Editing a nanobody against an Arm DNA-binding domain-containing protein

The target, an Arm DNA-binding domain-containing protein from Gammaproteobacteria: MPLTEIAAKQAKWSGKPSGDKLADEKGLFLLINKSGKYWRLKYRFAGKEKKLSIGVYPEISLKEARVQRDEARRMIAEGVDPSLVRKQNKAAIRLASENSFEALAREWHQSQLALWCIFRSKMNTYSGLK

The starting nanobody: QVQLVESGGGSVQAGGSLRLSCAASGNIRHITRMGWFRQGPGKEREGVASIFPSGGTTYYTDSVKGRFTISQDNAKNTIYLQMNSLKPEDTAMYFCAGNFPFQGYFSNPADVAYWGRGTQVTVSS

Co-folded model of the target and the binder:
Amino acid sequence: MPLTEIAAKQAKWSGKPSGDKLADEKGLFLLINKSGKYWRLKYRFAGKEKKLSIGVYPEISLKEARVQRDEARRMIAEGVDPSLVRKQNKAAIRLASENSFEALAREWHQSQLALWCIFRSKMNTYSGLK
Amino acid sequence: QVQLVESGGGSVQAGGSLRLSCAASGNIRHITRMGWFRQGPGKEREGVASIFPSGGTTYYTDSVKGRFTISQDNAKNTIYLQMNSLKPEDTAMYFCAGNFPFQGYFSNPADVAYWGRGTQVTVSS
């Protein structure tokens, strides 16, 4: 049975350590735990069962979660693992944040302050700094 | 390579209105959510509002609900933040932000992939 917005809003964590799951369609479900409500996509890739983290309810609505599910399923159909894409994107964000931190560290050193952060570039095809 | 350019900041009296714009350019096909963060003097950067361009779904932090409206013009790759009933507490640098698919919720600055350089909003009492 497809999930409803009312069911997602009203769902409460039962206290089960593994969390509660409210299923939608095509592998999408809402995981409810102590910390909140999380959209996940259960899928198979290269013979393994995997789960993709999509985002947090209510910031991500049921409608938007379904859109992102369909995009992930399109990636899977093309032989692309959406969990790997997510991991790679998160690493790229972390690297960009580290470059910003290094630039701020040099600025703080020059001003005799000991705190660092540089944000330089959104792309890493060239390791340029601003 | 993605560029986000904000405009529309300025000074206004309490109770006044401002409209911010953020134009996105470059390889933006992979941005699934855009929105606004703000950072007041001596404060941490906080999420304000976000929009999902594909479906138009919006989200607002509690402190701005009913006063701020986020919207989009997909033909211009632009989002807007209409800020009404402004308060001195809204004084901040406002940053446009964009994010990759599947990167968690938008209100966490650590998960944001792209930032604009910011536009200053000053609300005097």

Numbering is sequential along each chain and follows no antibody scheme. All structures and outcomes here are computed predictions, which real binding may not match.

At the starting site, binder Phe102 in CDR3 sits in a pocket lined by target Leu52, Gln68, Ala72, Met75, Pro82 and Arg86. All three CDRs approach the target loop around Glu59, and CDR3 also meets the target helix bearing Asn89 and Ile93. Each mutant is compared with the parent, the best design so far.

Mutant 1. Were the binder to carry Thr57Val + Phe106Val, how would it fare against the parent?

Result: Likely worse. In CDR2, Thr57 grazes target Ser61 and Lys63, while valine makes no lasting contact. In CDR3, Val106 keeps phenylalanine's packing and backbone hydrogen bond with target Glu59. Binder Ser107 gains a hydrogen bond to that glutamate, but binder Arg33 loses its salt bridge to it and Tyr59 leaves target Pro58. These indirect losses may explain the decline.

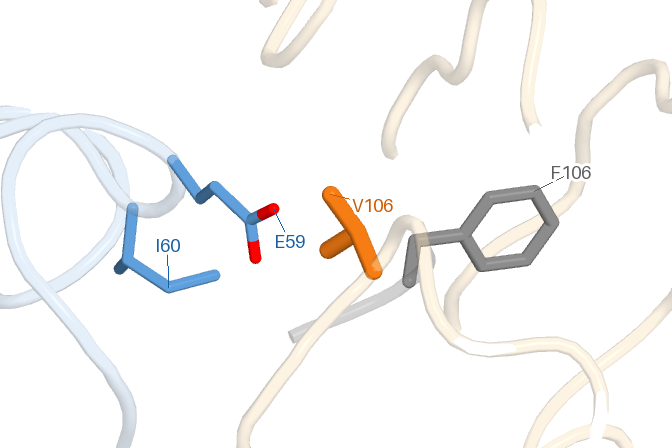
Phe106Val near target Glu59 and Ile60, with the old side chain gray, the new one orange and target residues blue. In every panel, a dashed line is a polar contact in that particular model; the text follows the consensus of the predictions, so the two can differ.

Mutant 2. What does Phe52Lys do to the strength of the complex?

Result: It is predicted to weaken it greatly. Phe52 in CDR2 rests against target Ile60 and Glu64, and the mutant cannot be placed reliably. Although lysine might seem to suit a glutamate, the ring's broad nonpolar face probably matters more.

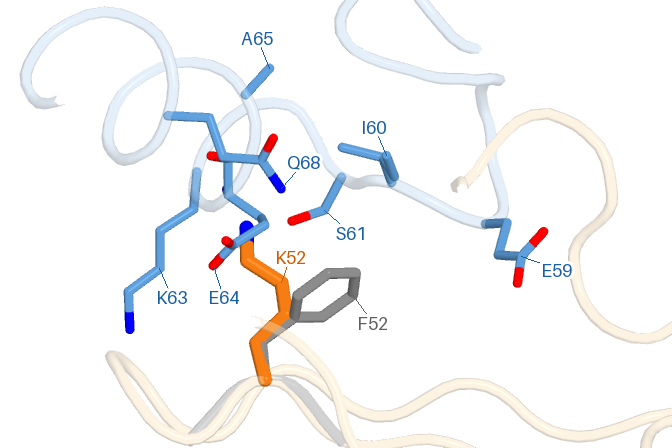
Phe52Lys, laid onto the parent's pose near target Ile60 and Glu64.

Mutant 3. True or false: Phe102Leu + Gln103Phe binds less tightly than the parent.

Result: True, with far weaker binding expected. In the parent's CDR3, Phe102 fills the pocket and Gln103 hydrogen-bonds to the backbone of target Arg86. The mutant has no dependable pose. The smaller leucine may underfill the pocket, but this pair does not separate the edits.

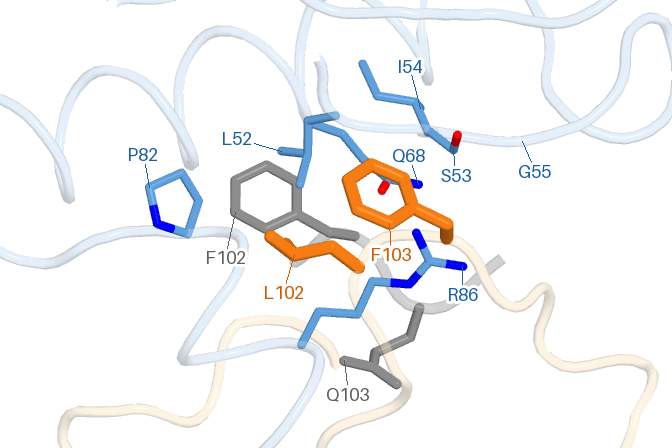
Phe102Leu + Gln103Phe among target Leu52, Gln68, Pro82 and Arg86.

Mutant 4. How would a binder with Arg33Ile + Ala113Trp compare with the parent?

Result: Likely far worse. Isoleucine cannot replace the salt bridge from Arg33 in CDR1 to target Glu59, and tryptophan may crowd the spot where Ala113 in CDR3 meets target Ile93. With the mutant's placement uncertain, either could be responsible.

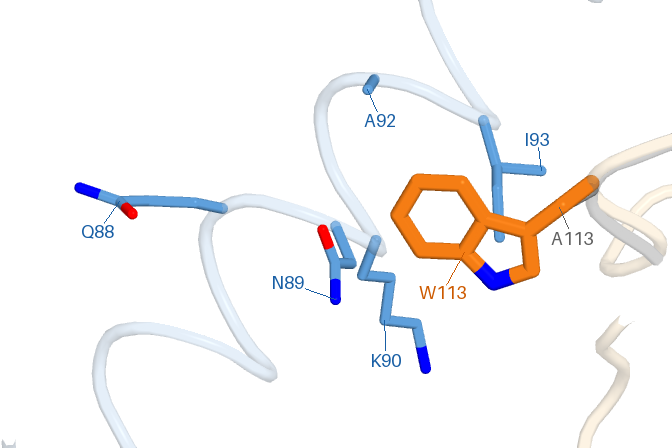
Ala113Trp, laid onto the parent's pose near target Asn89, Ala92 and Ile93.

Mutant 5. What does Phe106Tyr + Tyr114Leu do to the complex?

Result: It weakens the predicted binding. Both edits lie in CDR3, where Phe106 leans on target Glu59 and bonds to it through its backbone, while Tyr114 has no regular partner. No trustworthy pose emerges, and the old contacts leave the cause open.

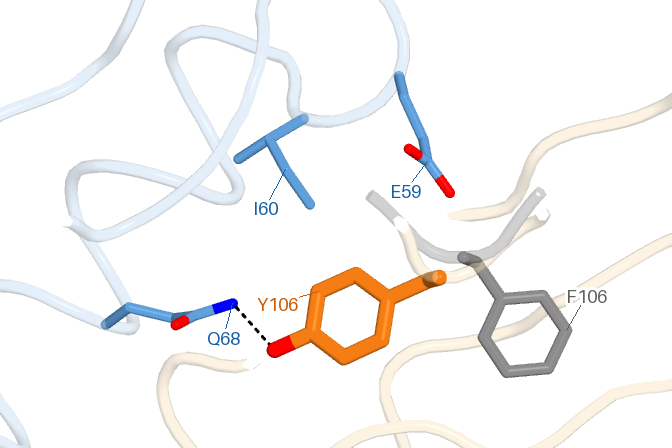
Phe106Tyr near target Glu59, Ile60 and Gln68.

Mutant 6. True or false: Gln103Phe + Asp111Tyr binds less tightly than the parent.

Result: False; it is predicted to bind more tightly and becomes the parent. In CDR3, position 103 trades its hydrogen bond for packing against target Arg86, Asn89, Lys90 and Ile93. The long carbon stems of arginine and lysine can accommodate a ring. Tyr111 only brushes target Arg86 and Ile93, as aspartate did Lys90 and Ile93, though neither edit is tested alone.

The binder also shifts. Its Arg33 now pairs with target Glu64 and bonds to the Glu59 backbone, its Phe52 exchanges target Ile60 for Val67, and its Gly55 loses a backbone bond to target Lys63.

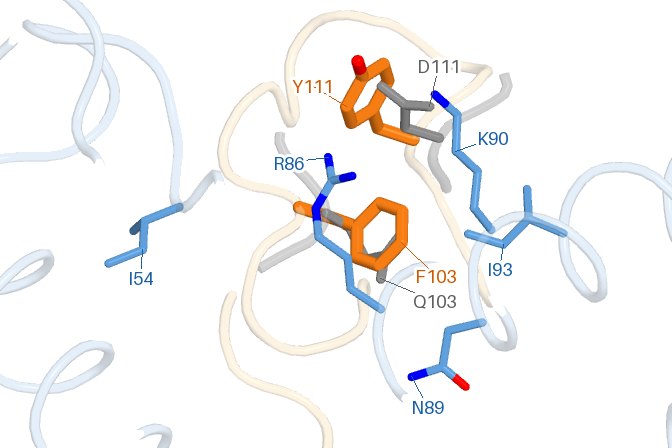
Gln103Phe + Asp111Tyr, with both binders overlaid near target Arg86, Asn89, Lys90 and Ile93.

Mutant 7. Were the binder to carry Arg33Gln + Tyr59Met, how would it fare?

Result: Likely far worse than the parent. Neutral glutamine cannot keep the salt bridge to target Glu64, and methionine removes the CDR2 ring lying against target Glu59. Both losses are plausible causes, but there is no reliable pose to inspect.

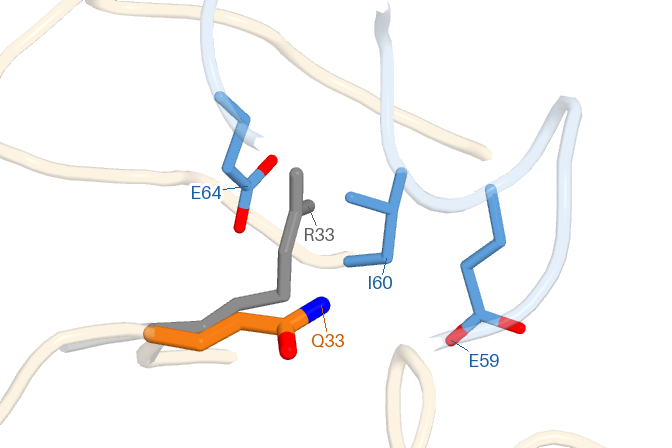
Arg33Gln, laid onto the parent's pose near target Glu59, Ile60 and Glu64.

Mutant 8. What does Arg33Lys do to the strength of the complex?

Result: It is expected to weaken it. Lysine keeps the salt bridge to target Glu64 and the bond to the Glu59 backbone, and adds contact with Ile60. The pose moves, restoring binder Gly55's bond to target Lys63. These contacts do not explain the decline, though arginine's flat, longer-reaching charged group may fit better.

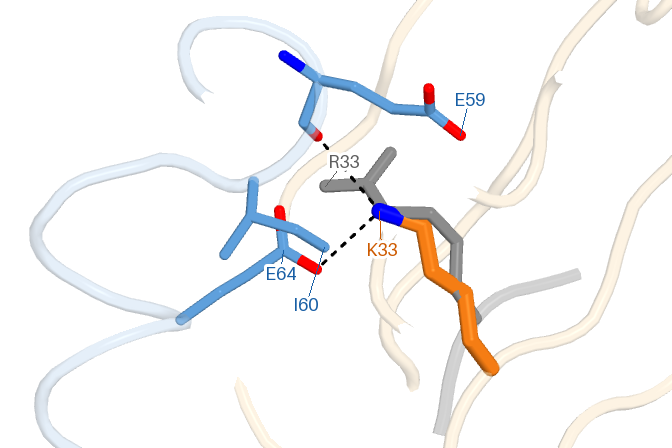
Arg33Lys beside target Glu59, Ile60 and Glu64.

Mutant 9. True or false: Gly104Leu + Ser107Asn binds less tightly than the parent.

Result: True, by a wide predicted margin. In CDR3, Gly104 forms backbone-to-backbone hydrogen bonds with target Ile54 and Val56, while Ser107 holds target Glu59 through both backbone and side chain. The mutant's pose is unresolved. Leucine may obstruct the close backbone pairing, and asparagine may not reproduce serine's geometry.

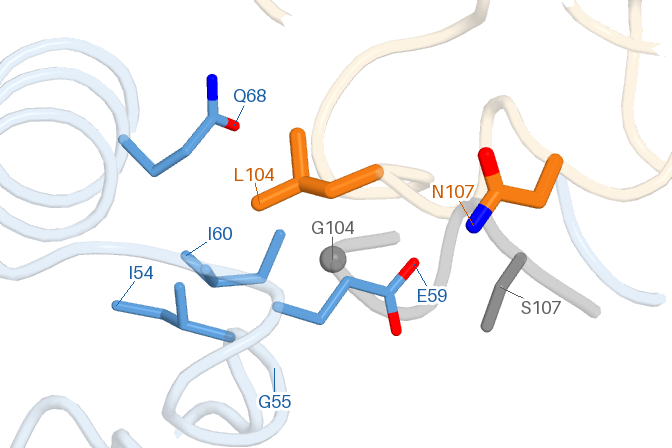
Gly104Leu + Ser107Asn near target Ile54, Gly55 and Glu59.

Mutant 10. How would a binder with Ser54Phe fare against the parent?

Result: Likely worse. Neither residue at this CDR2 position touches the target consistently, so contacts offer no explanation. The binder does move, perhaps to accommodate the ring.

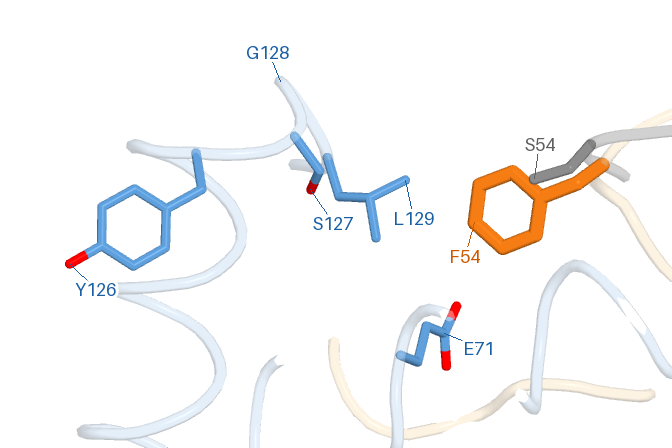
Ser54Phe with target Glu71 and Tyr126 through Leu129.

Mutant 11. What does Tyr114Phe do to the complex?

Result: It sharply weakens the modelled binding. Only a hydroxyl is removed, from a CDR3 residue without a stable target contact, yet the binder can no longer be placed with confidence. The parent's contacts do not account for this.

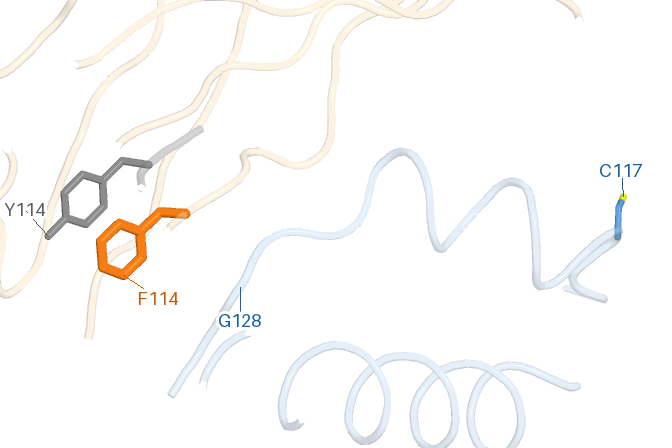
Tyr114Phe with target Cys117 and Gly128.

Mutant 12. True or false: Phe100Pro + Phe102Leu binds less tightly than the parent.

Result: True; predicted binding is much weaker. In CDR3, Phe100 lies against target Asn89, Ile93 and Leu113, while Phe102 occupies the pocket, its backbone bonded to target Gln68 and Arg86. No convincing pose remains. Proline removes aromatic surface and constrains the loop. Both mutants containing Phe102Leu fare badly, which casts suspicion on it without isolating it.

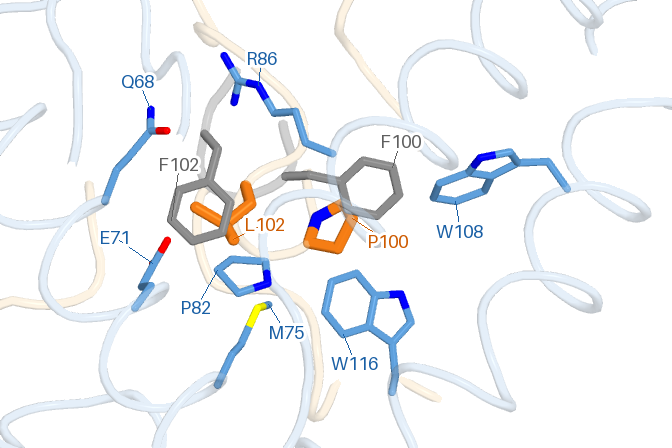
Phe100Pro + Phe102Leu near target Gln68, Met75, Pro82 and Arg86.

Mutant 13. Were the binder to carry Arg33Lys + Gly55Trp, how would it fare?

Result: Likely far worse than the parent. Arg33 engages target Glu59 and Glu64, and Gly55 in CDR2 skims target Lys63; the mutant's contacts are uncertain. Lysine alone costs less, so tryptophan probably adds harm, through bulk or backbone strain.

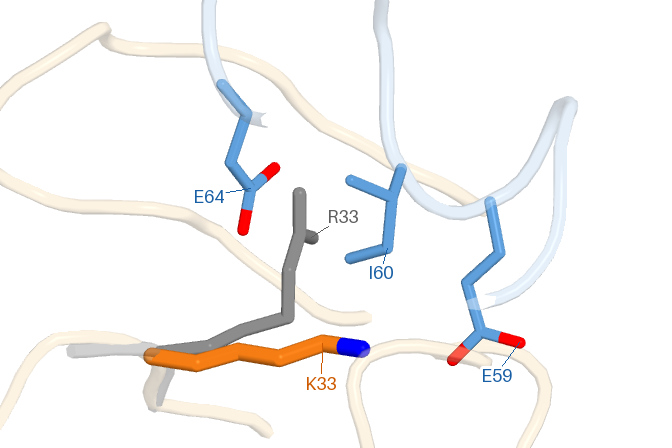
Arg33Lys, laid onto the parent's pose beside target Glu59, Ile60 and Glu64.

Mutant 14. What does Pro53Gly do to the strength of the complex?

Result: It is predicted to strengthen it, and the edit is carried forward. Proline at this CDR2 position has no persistent contact, and glycine only grazes target Ser127 through Leu129. However, binder Thr32 and Phe52 now meet target Tyr126, and binder Tyr59 meets target Pro58. A freer backbone may let these neighbours settle.

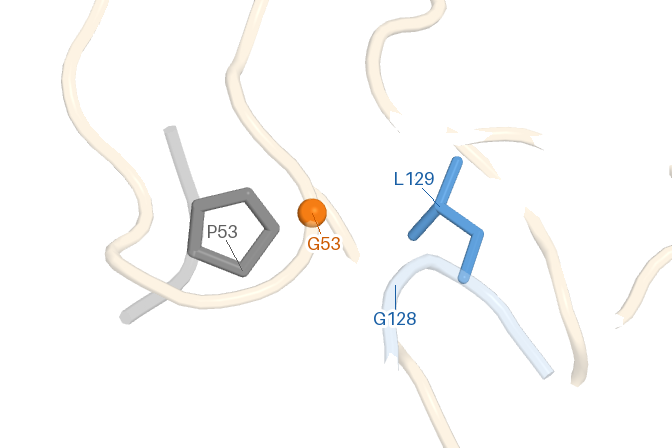
Pro53Gly near target Gly128 and Leu129.

Mutant 15. True or false: Phe100Tyr + Phe103Leu binds less tightly than the parent.

Result: False; tighter binding is expected, and both CDR3 edits are kept. Tyr100 retains target Asn89, Ile93 and Leu113, adds Ala92 and Gln110, and hydrogen-bonds to Gln110. Leu103 touches target Arg86, Asn89 and Lys90 as phenylalanine did. The binder shifts away from target Tyr126 and Leu129, its Arg29 and Thr32 engaging target Phe119 and its Arg33 resting against target Glu64. The new hydroxyl may help, but the credit belongs to the pair.

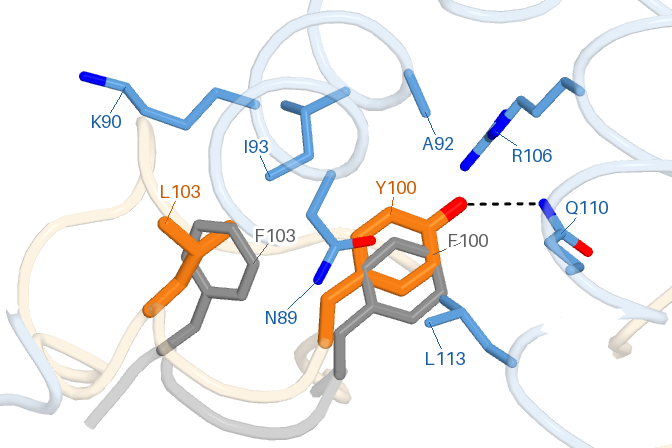
Phe100Tyr + Phe103Leu among target Asn89, Lys90, Ile93, Gln110 and Leu113.

The best design overall carries Pro53Gly + Phe100Tyr + Gln103Leu + Asp111Tyr and is predicted to bind far better than the start, in a confidently modelled pose.

Its sequence: QVQLVESGGGSVQAGGSLRLSCAASGNIRHITRMGWFRQGPGKEREGVASIFGSGGTTYYTDSVKGRFTISQDNAKNTIYLQMNSLKPEDTAMYFCAGNYPFLGYFSNPAYVAYWGRGTQVTVSS

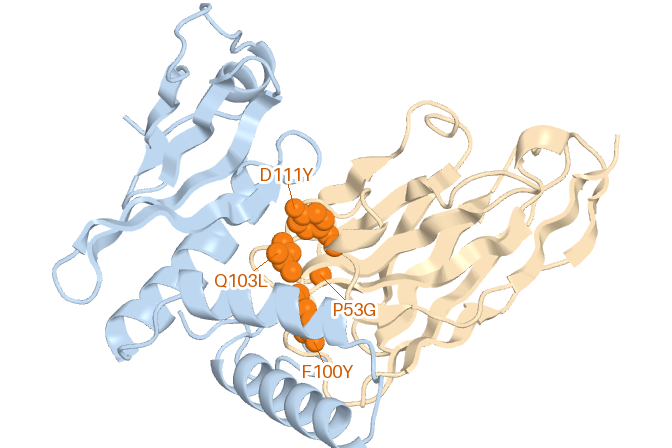
The whole final complex, with the target pale blue, the binder pale orange and side chains that differ from the start as orange spheres.

The predictions favor a binder whose CDR3 places Phe102 in the pocket, a hydrophobic residue at 103 along target Arg86 to Lys90, and tyrosine at 100 within reach of target Gln110. They favor keeping Gly104 against the target strand and Ser107 beside target Glu59, although all these positions are tested only in pairs. In the binder's other loops, they prefer arginine at 33 facing target Glu64, a ring at 52 and flexible glycine at 53.

They disfavor bulky rings at binder positions 54 and 55, lysine at 33 or 52, and probably a smaller side chain at 102. They also argue against removing the hydroxyl of binder Tyr114, which looks idle in earlier poses but hydrogen-bonds to target Gln110 in the final one.